# Mutating a minibinder against a fungal tRNA deaminase

A negatively charged aspartate sat right beside a greasy patch of leucine, isoleucine, valine and methionine at this site on the tRNA(adenine(34)) deaminase from Fungi incertae sedis. A 76-residue minibinder covered it with two helices and a trailing loop. All structures and binding effects here came from computer prediction, not from experiments.

Target sequence: MNNQTENSPTSVVDNTDQDDRIRNKRLGFMREALKMAEEAYTVSEVPVGCVFVHDDRVVGRGRNETNVMKNGTRHAELVAIDRMLAPNSGFKSEDFGATDLYVTVEPCIMCASALRQVGIRSVFYGCANDRFGGCESVLHVNSDEGIDGSPYPSEGGYYRDEAVLYLRKFYVRENTSAPAPRKKANRILKTQDLEIGGHDE

Starting binder: DDDDDDDEEAAAKAAFMAQMERLMMKIARKLADKMRKSKSEEDREYYRRRLEGLGQFLIQVYFYVNHGKFFFFLRR

Computed backbone of the complex, before any changes:
């Protein structure tokens, strides 16, 4: 029963009830993002999904499309932003400042920069992006000083374990789908250090 | 005839963006590694600024190619 009548004693509702209501709303939107991640999973894309929310309504959706498009810029967030910026989308770009993003995986550095440039209000995410996370794990593009665009808050942990599970299922399936088994020694010895600090230019 | 040329040009632009992103992300990986390995806050801040600038530049190019805009210029 999420919508109580005027008989609810709202004047006596403590912060715990209000916090639960806000959290449940955010979890509902994150579940919509997880549906997009599942869609990516079923078509053999990295299972990342997102929704943009304005006035408590989903106004944009995206999922990872990097493999099918052979284009590393086709992250869920940029796919959705492209659709929202299209001339006939019905979304006004000035409304990004009152729009929240829900994404199953922490935005990478590229996407965190895009969100700052369009002026996103807030970002909620599921699990961390340890390799290239731009909101916590590697950089704080969302909040660091000296970066152009409006800073924005970011908070993770919304369905974190489910987001992680999709990523694990995807990479297990990709590993077992190899045409021939790869030797474990090759995977162990694949790291190469690149010392590119000094260019011979 | 013109339609064929437009399709080839669109495919070339998409291939260019994909190559650009791959190159920039290779550079970003190296900068992130150097930042993590830095012994001083001064060096770490240098690599942090470079990495942040790379992300900004890549996205400015992305928005120009796909939408004909530079959001950064419009908001400043």
């Amino acid at each position: 029963m999420n919508n109580q009548t005027e008989n609810s004693p709202t004047s006596v509702v403590d912060n715990t009830d209000q916090d639960d209501r806000i959290r449940n709303k955010r979890l509902g939107f994150m579940r919509e993002a997880l549906k997009m991640a599942e869609e990516a999973y079923t078509v053999s894309e990295v299972p990342v999904g997102c929704v943009f929310v304005h006035d408590d309504r989903v106004v944009g959706r995206g999922r990872n499309e990097t493999n099918v498009m052979k284009n590393g810029t086709r992250h869920a967030e940029l796919v959705a932003i492209d659709r929202m910026l299209a001339p006939n989308s019905g979304f006004k770009s000035e409304d990004f400042g009152a729009t929240d993003l829900y994404v199953t995986v922490e935005p990478c550095i590229m996407c965190a920069s895009a969100l700052r440039q369009v002026g996103i209000r807030s970002v909620f995410y599921g699990c961390a992006n340890d390799r290239f996370g731009g909101c916590e794990s590697v950089l704080h593009v969302n909040s660091d000083e000296g970066i152009d665009g409006s800073p924005y808050p970011s908070e993770g942990g919304y369905y974190r374990d489910e987001a992680v599970l999709y990523l694990r299922k995807f990479y297990v399936r990709e590993n077992t789908s190899a045409p021939a088994p790869r030797k474990k020694a090759n995977r162990i010895l694949k790291t190469q250090d690149l010392e590119i600090g000094g260019h011979d230019e | 005839d013109d339609d064929d040329d437009d399709d080839e040009e669109a495919a070339a632009k998409a291939a260019f963006m994909a190559q650009m992103e791959r190159l920039m992300m290779k550079i970003a990986r190296k900068l992130a590694d150097k930042m993590r390995k830095s012994k001083s806050e001064e060096d770490r801040e240098y690599y942090r600024r470079r990495l942040e600038g790379l992300g900004q530049f890549l996205i400015q190019v992305y928005f120009y190619v796909n939408h004909g805009k530079f959001f950064f210029f419009l908001r400043r």

The aspartate was the target's D82, and the patch included its L78, I81, L85, M110, A114 and V118. Every mutation was in the binder, and each mutant was built from and compared with the running best, initially the starting design.

## E21K/L51E/F72M

In the first helix, E21 lay against target G72 and T73. L51, in the second, touched target I109 and L139, while F72 in the loop met target D148. Replacing all three was expected to hurt binding.

The binder adopted a different pose, with none of the new side chains in lasting contact. Putting glutamate against hydrophobic residues was a plausible culprit, though the mutations were not separated.

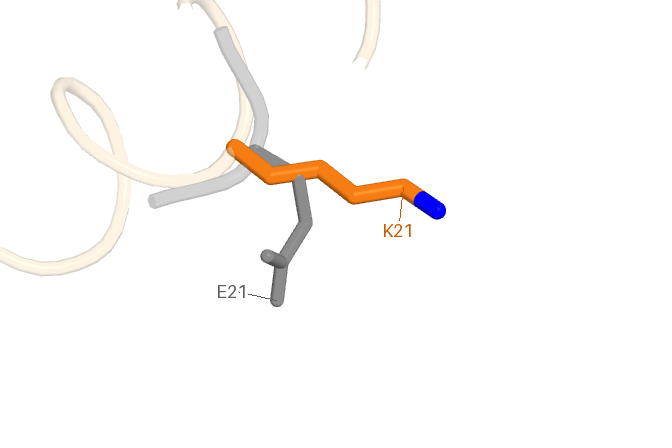
E21K, with the old binder overlaid on the new pose and no target residue near enough to draw; close-ups show old side chains in gray, new ones in orange and target residues in blue. These views use one predicted model apiece and draw its polar contacts as dashes; only those that persist from model to model count as bonds in the text.

## A18V/E52R/F72L

A18 touched target N71, and F72 touched target D148. E52, on the second helix, leaned on target I147 near the like charge of target D144. This mutant was expected to hurt binding badly.

R52 formed a salt bridge with D144 and kept I147, but V18 only grazed the target and L72 lost its hold. The attractive charge pair did not rescue the combination, and the contacts did not explain so large a drop.

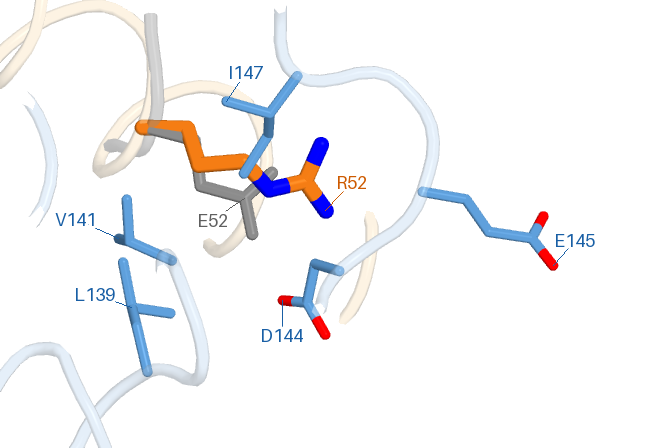
E52R beside target L139, V141, D144, E145 and I147.

## F63L

The ring of F63, on the second helix, sat among target I81, A114 and V118. Leucine here was expected to hurt.

The binder docked differently, leaving L63 just brushing target T73. Leucine is hydrophobic too, so the patch probably needed the size or flat shape of the ring.

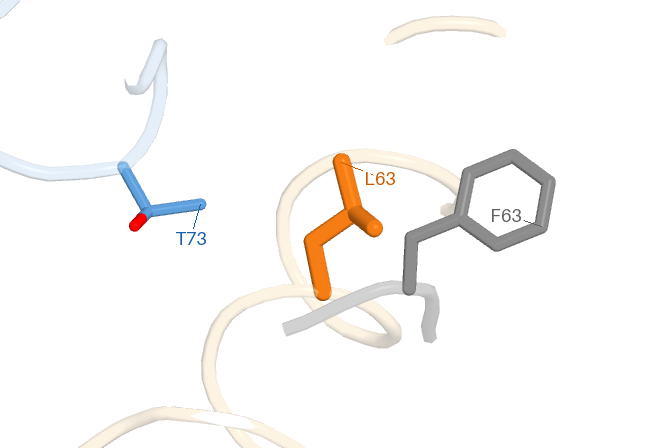
F63L near target T73, with the old binder overlaid on the new pose.

## I59V

One helical turn earlier, I59 reached target L78, M110 and A114. Trimming a single carbon from it was expected to hurt.

V59 kept M110 and A114 but fell short of L78. The pose shifted, and binder Q56 lost its contact with target I147 and its hydrogen bond to the backbone of target D148. The extra carbon seemed to help seat the helix.

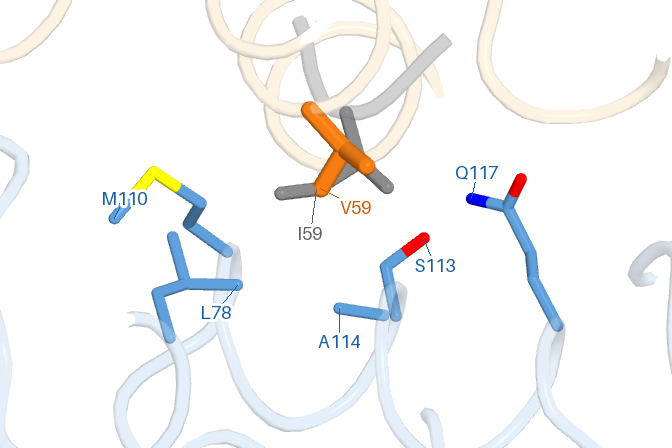
I59V among target L78, M110, S113, A114 and Q117.

## H67K

H67, late in the second helix, hydrogen-bonded to target D82 and rested against target L85. The swap to lysine was expected to hurt severely.

The model could no longer place the binder reliably. Lysine beside aspartate sounds appealing, but a flexible chain probably could not replace a compact ring that offered both a hydrogen bond and a packing surface.

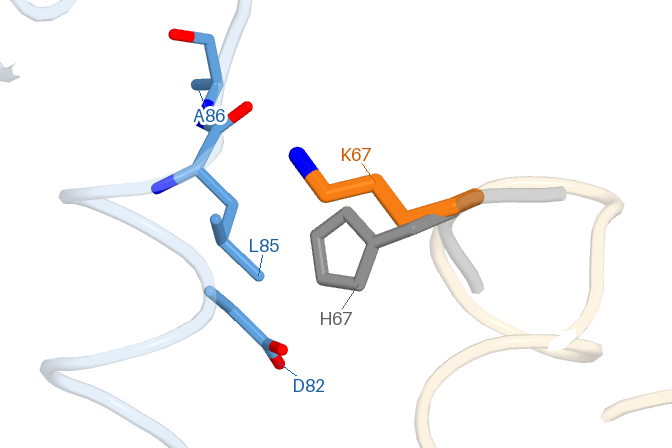
H67K near target D82, L85 and A86, with the mutant overlaid on the earlier pose.

## F63A/F71W/F72V

F63 filled the hydrophobic patch, F71 reached from the loop to target L85, Q117 and V118, and F72 met target D148. Together, these mutations were expected to hurt a great deal.

The pose moved, and neither A63 nor V72 held a contact. W71 touched target I81, L85 and V118, partly covering the former territory of F63. Losing that ring was a likely cause, given F63L, and a larger ring nearby apparently did not compensate.

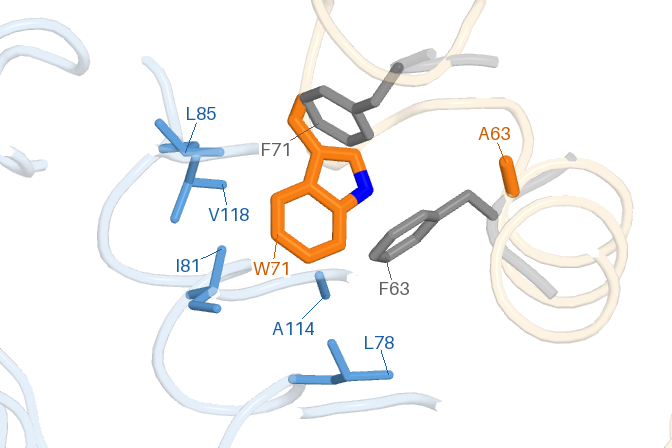
F71W and F63A with target L78, I81, L85, A114 and V118, the old binder overlaid on the new pose.

## F71L

This mutant changed only F71, the loop residue lying across target L85, Q117 and V118. It was expected to hurt binding.

L71 kept Q117 and V118 but traded L85 for target A114, which binder F63 stopped touching. Binder Q56 also let go of target I147 and D148. The smaller side chain seemed to settle differently and disturb its neighbors.

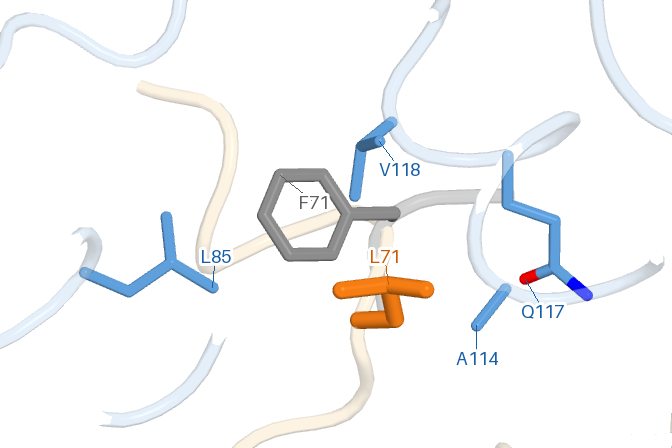
F71L with target L85, A114, Q117 and V118.

## A28M

A28, on the first helix, scarcely reached target F132. Lengthening it to methionine was expected to help, and this mutant became the running best.

M28 nestled against target I109 and F132, probably filling space that alanine had left empty. The pose adjusted as well: binder M25 met target M110, and E21 gained a hydrogen bond to target N71 and a salt bridge with target R74. Some contacts went, including that of I59 with target L78, so the benefit may have reflected the whole reseating.

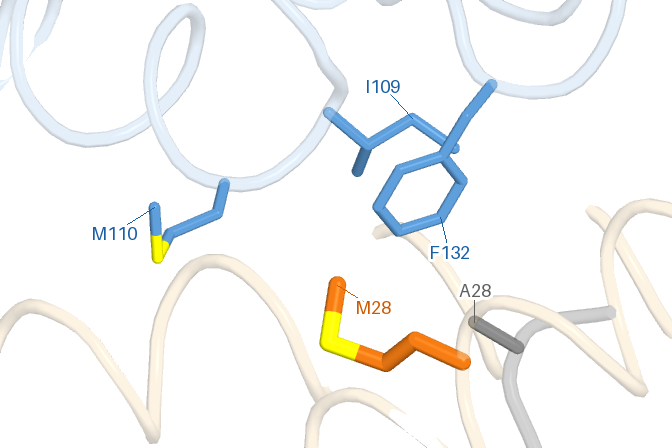
A28M beside target I109, M110 and F132.

## L51S

L51 covered target I109 and L139. With serine in its place, the mutation was expected to hurt heavily.

No trustworthy binding pose emerged. A small polar residue presumably left that greasy surface uncovered, which also fitted the earlier result for the mutant containing L51E.

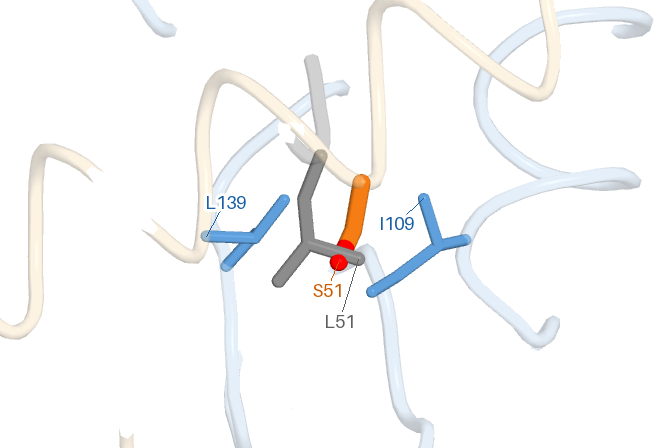
L51S near target I109 and L139, with the mutant overlaid on the earlier pose.

## K26N/F63H/F71E

K26, on the first helix, had no regular partner on the target. F63 now touched target I81, L85, A114 and V118, and F71 touched target Q117 and V118. The combination was expected to hurt binding greatly.

The prediction failed to settle on a dependable complex. Polar and charged groups over the hydrophobic patch were the likeliest explanation, although no single mutation could be blamed.

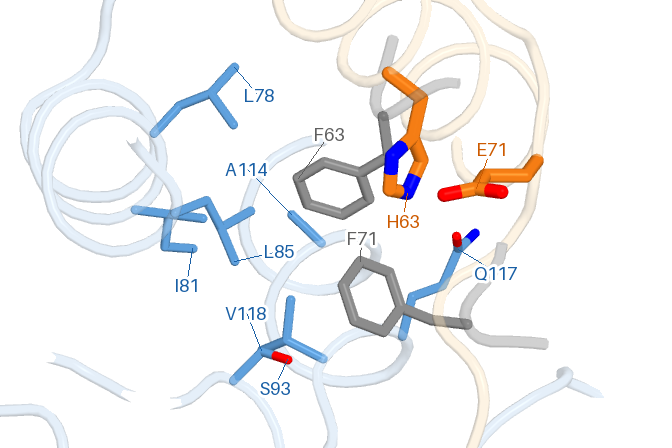
F63H and F71E near target I81, L85, A114, Q117 and V118, with the mutant overlaid on the earlier pose.

## E52N

E52 still leaned on target I147, close to the negative charge of target D144. Neutralizing it was expected neither to help nor to hurt, so the running best stayed.

N52 preserved the I147 contact. The apparent repulsion had probably cost little, perhaps because water screened it.

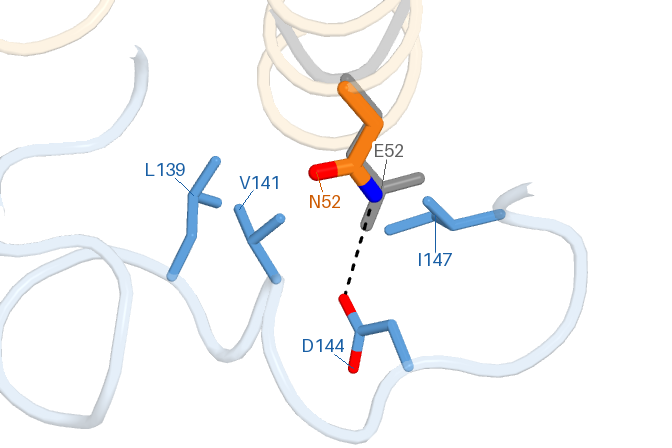
E52N with target L139, V141, D144 and I147.

## E21Y/M24Y/Q60K

E21 touched target T73 and made its polar links to target N71 and R74. M24, also on the first helix, had no consistent contact, while Q60 on the second only skimmed target Q117 and D148. These mutations were expected to help, and all three joined A28M in the running best.

With the pose slightly rearranged, Y21 lay across target G72, T73 and M110. Y24 pressed against M110 and hydrogen-bonded to its backbone. K60 ran along Q117 and formed a salt bridge with D148, and binder I59 regained target L78. Better coverage of M110 and the new charge pair could each have outweighed the lost links of E21, but neither was tested alone.

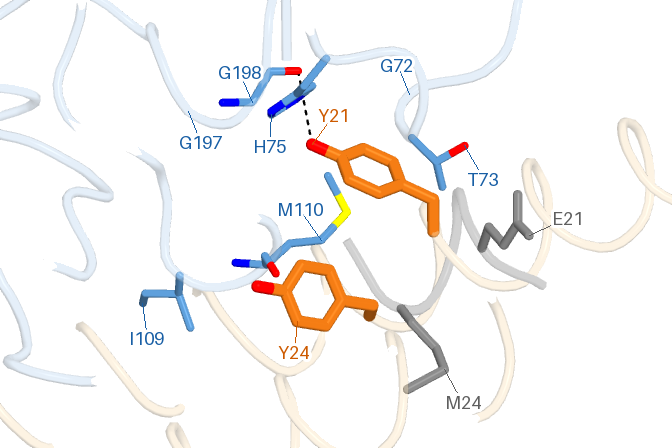
E21Y and M24Y near target G72, T73, H75, I109 and M110.

## E52Y

In the new running best, E52 touched both target D144 and I147. Tyrosine here was expected to make little difference and was not kept.

Y52 spread over target L139, H140, V141, D144 and I147, hydrogen-bonding to D144 and the H140 backbone. Binder R49 also paired with D144. The contacts did not explain why all this brought no predicted gain, but a richer contact map was clearly no guarantee of one.

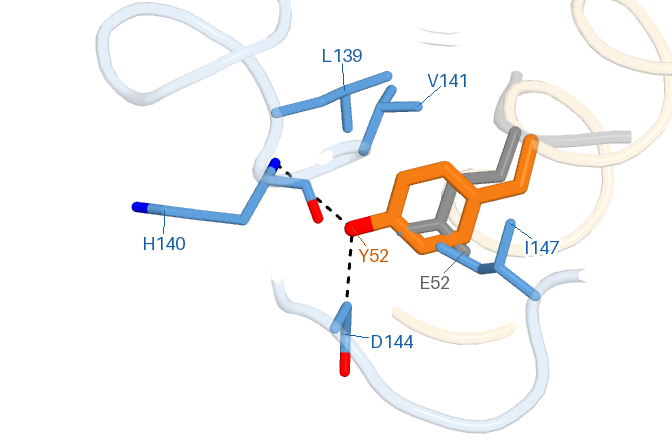
E52Y with target L139, H140, V141, D144 and I147.

## A18L/R29L/Q56G

A18 touched target N71, and R29 sat near the like charge of target R131. Q56 met target I147 and hydrogen-bonded to target Q117 and the D148 backbone. Changing all three was expected to leave binding about the same, and the running best stood.

L29 found target F132, L18 made only glancing contact, and binder Y24 lost target M110. G56 kept just the bond to Q117, which came from its own backbone. Either the lost contacts mattered little or gains and losses cancelled.

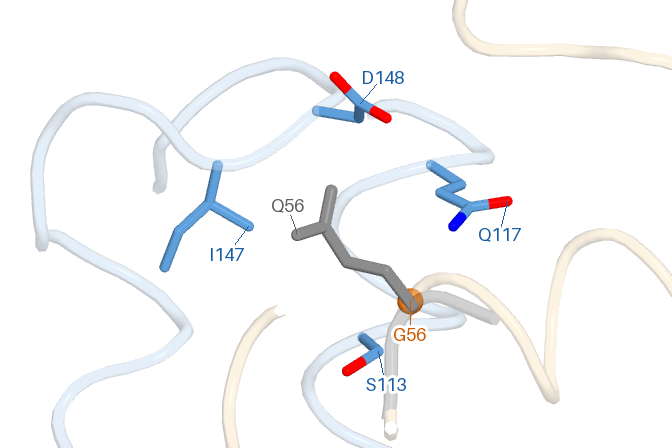
Q56G near target S113, Q117, I147 and D148.

## A14L/Q56S/Y62R

A14 lightly brushed target N71, while Q56 linked target Q117, I147 and D148. Y62, on the second helix, lay against target T73, L78 and D82 and hydrogen-bonded to target R74 and D82. This set was expected to hurt sharply.

The pose shifted, and none of the replacements stayed in touch with the target. Since a mutant with glycine at 56 had been tolerated, Y62R was the leading suspect. Arginine probably could not mimic a ring with a precisely placed hydroxyl.

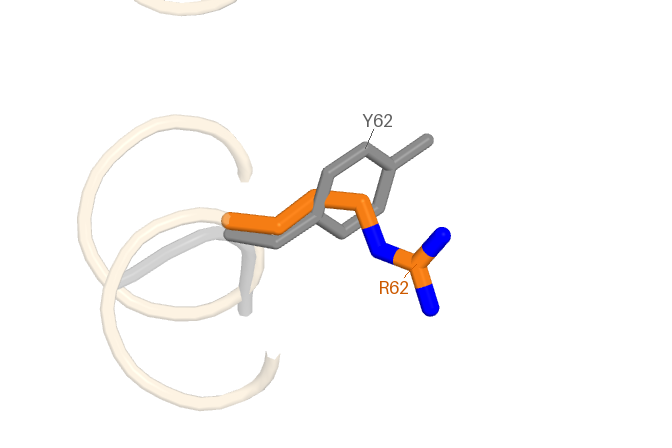
Y62R, with the old binder overlaid on the new pose and no target residue close enough to draw.

## K60N/Y62H/H67R

K60 touched target Q117 and paired with target D148, while Y62 and H67 both hydrogen-bonded to target D82. Mutating them together was expected to hurt very substantially.

The binder took another pose, with H62 and R67 out of contact and N60 grazing target N71, G72 and T73. Losing both partners of D82 was a likely reason, though the salt bridge to D148 vanished too.

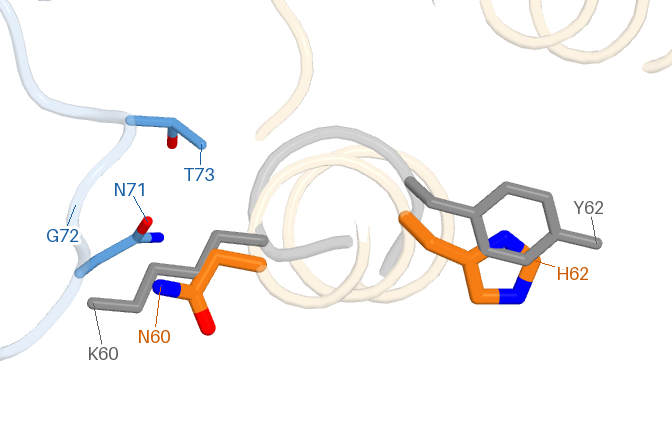
Y62H and K60N near target N71, G72 and T73, with the old binder overlaid on the new pose.

## What this target wants

The best design overall carried E21Y/M24Y/A28M/Q60K. Its interface was modelled with confidence, and it was predicted to bind far better than the start.

Final binder: DDDDDDDEEAAAKAAFMAQMYRLYMKIMRKLADKMRKSKSEEDREYYRRRLEGLGQFLIKVYFYVNHGKFFFFLRR

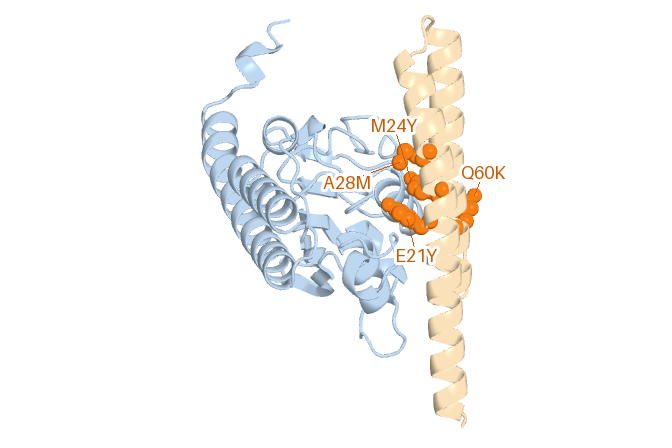
The final complex, with the target in pale blue, the binder in pale orange and the side chains changed from the start as orange spheres.

The predictions favored a well-filled hydrophobic core: binder F63 and F71 over target L85 and V118, I59 reaching target L78 and M110, and L51 on target L139. Even conservative trims at 59, 63 and 71 were expected to hurt. At target D82, they favored rings that both packed and hydrogen-bonded, namely H67 and, on evidence from combined mutations, Y62.

Predicted gains came from extending that interface, with methionine at 28 against target F132 and, as a group, tyrosines at 21 and 24 around target M110 plus lysine at 60 beside target D148. Position 52 accepted asparagine or tyrosine without benefit. The predictions argued against shrinking the core side chains, putting polar groups on the greasy surfaces, or trading the rings at D82 for long cations simply to match its charge.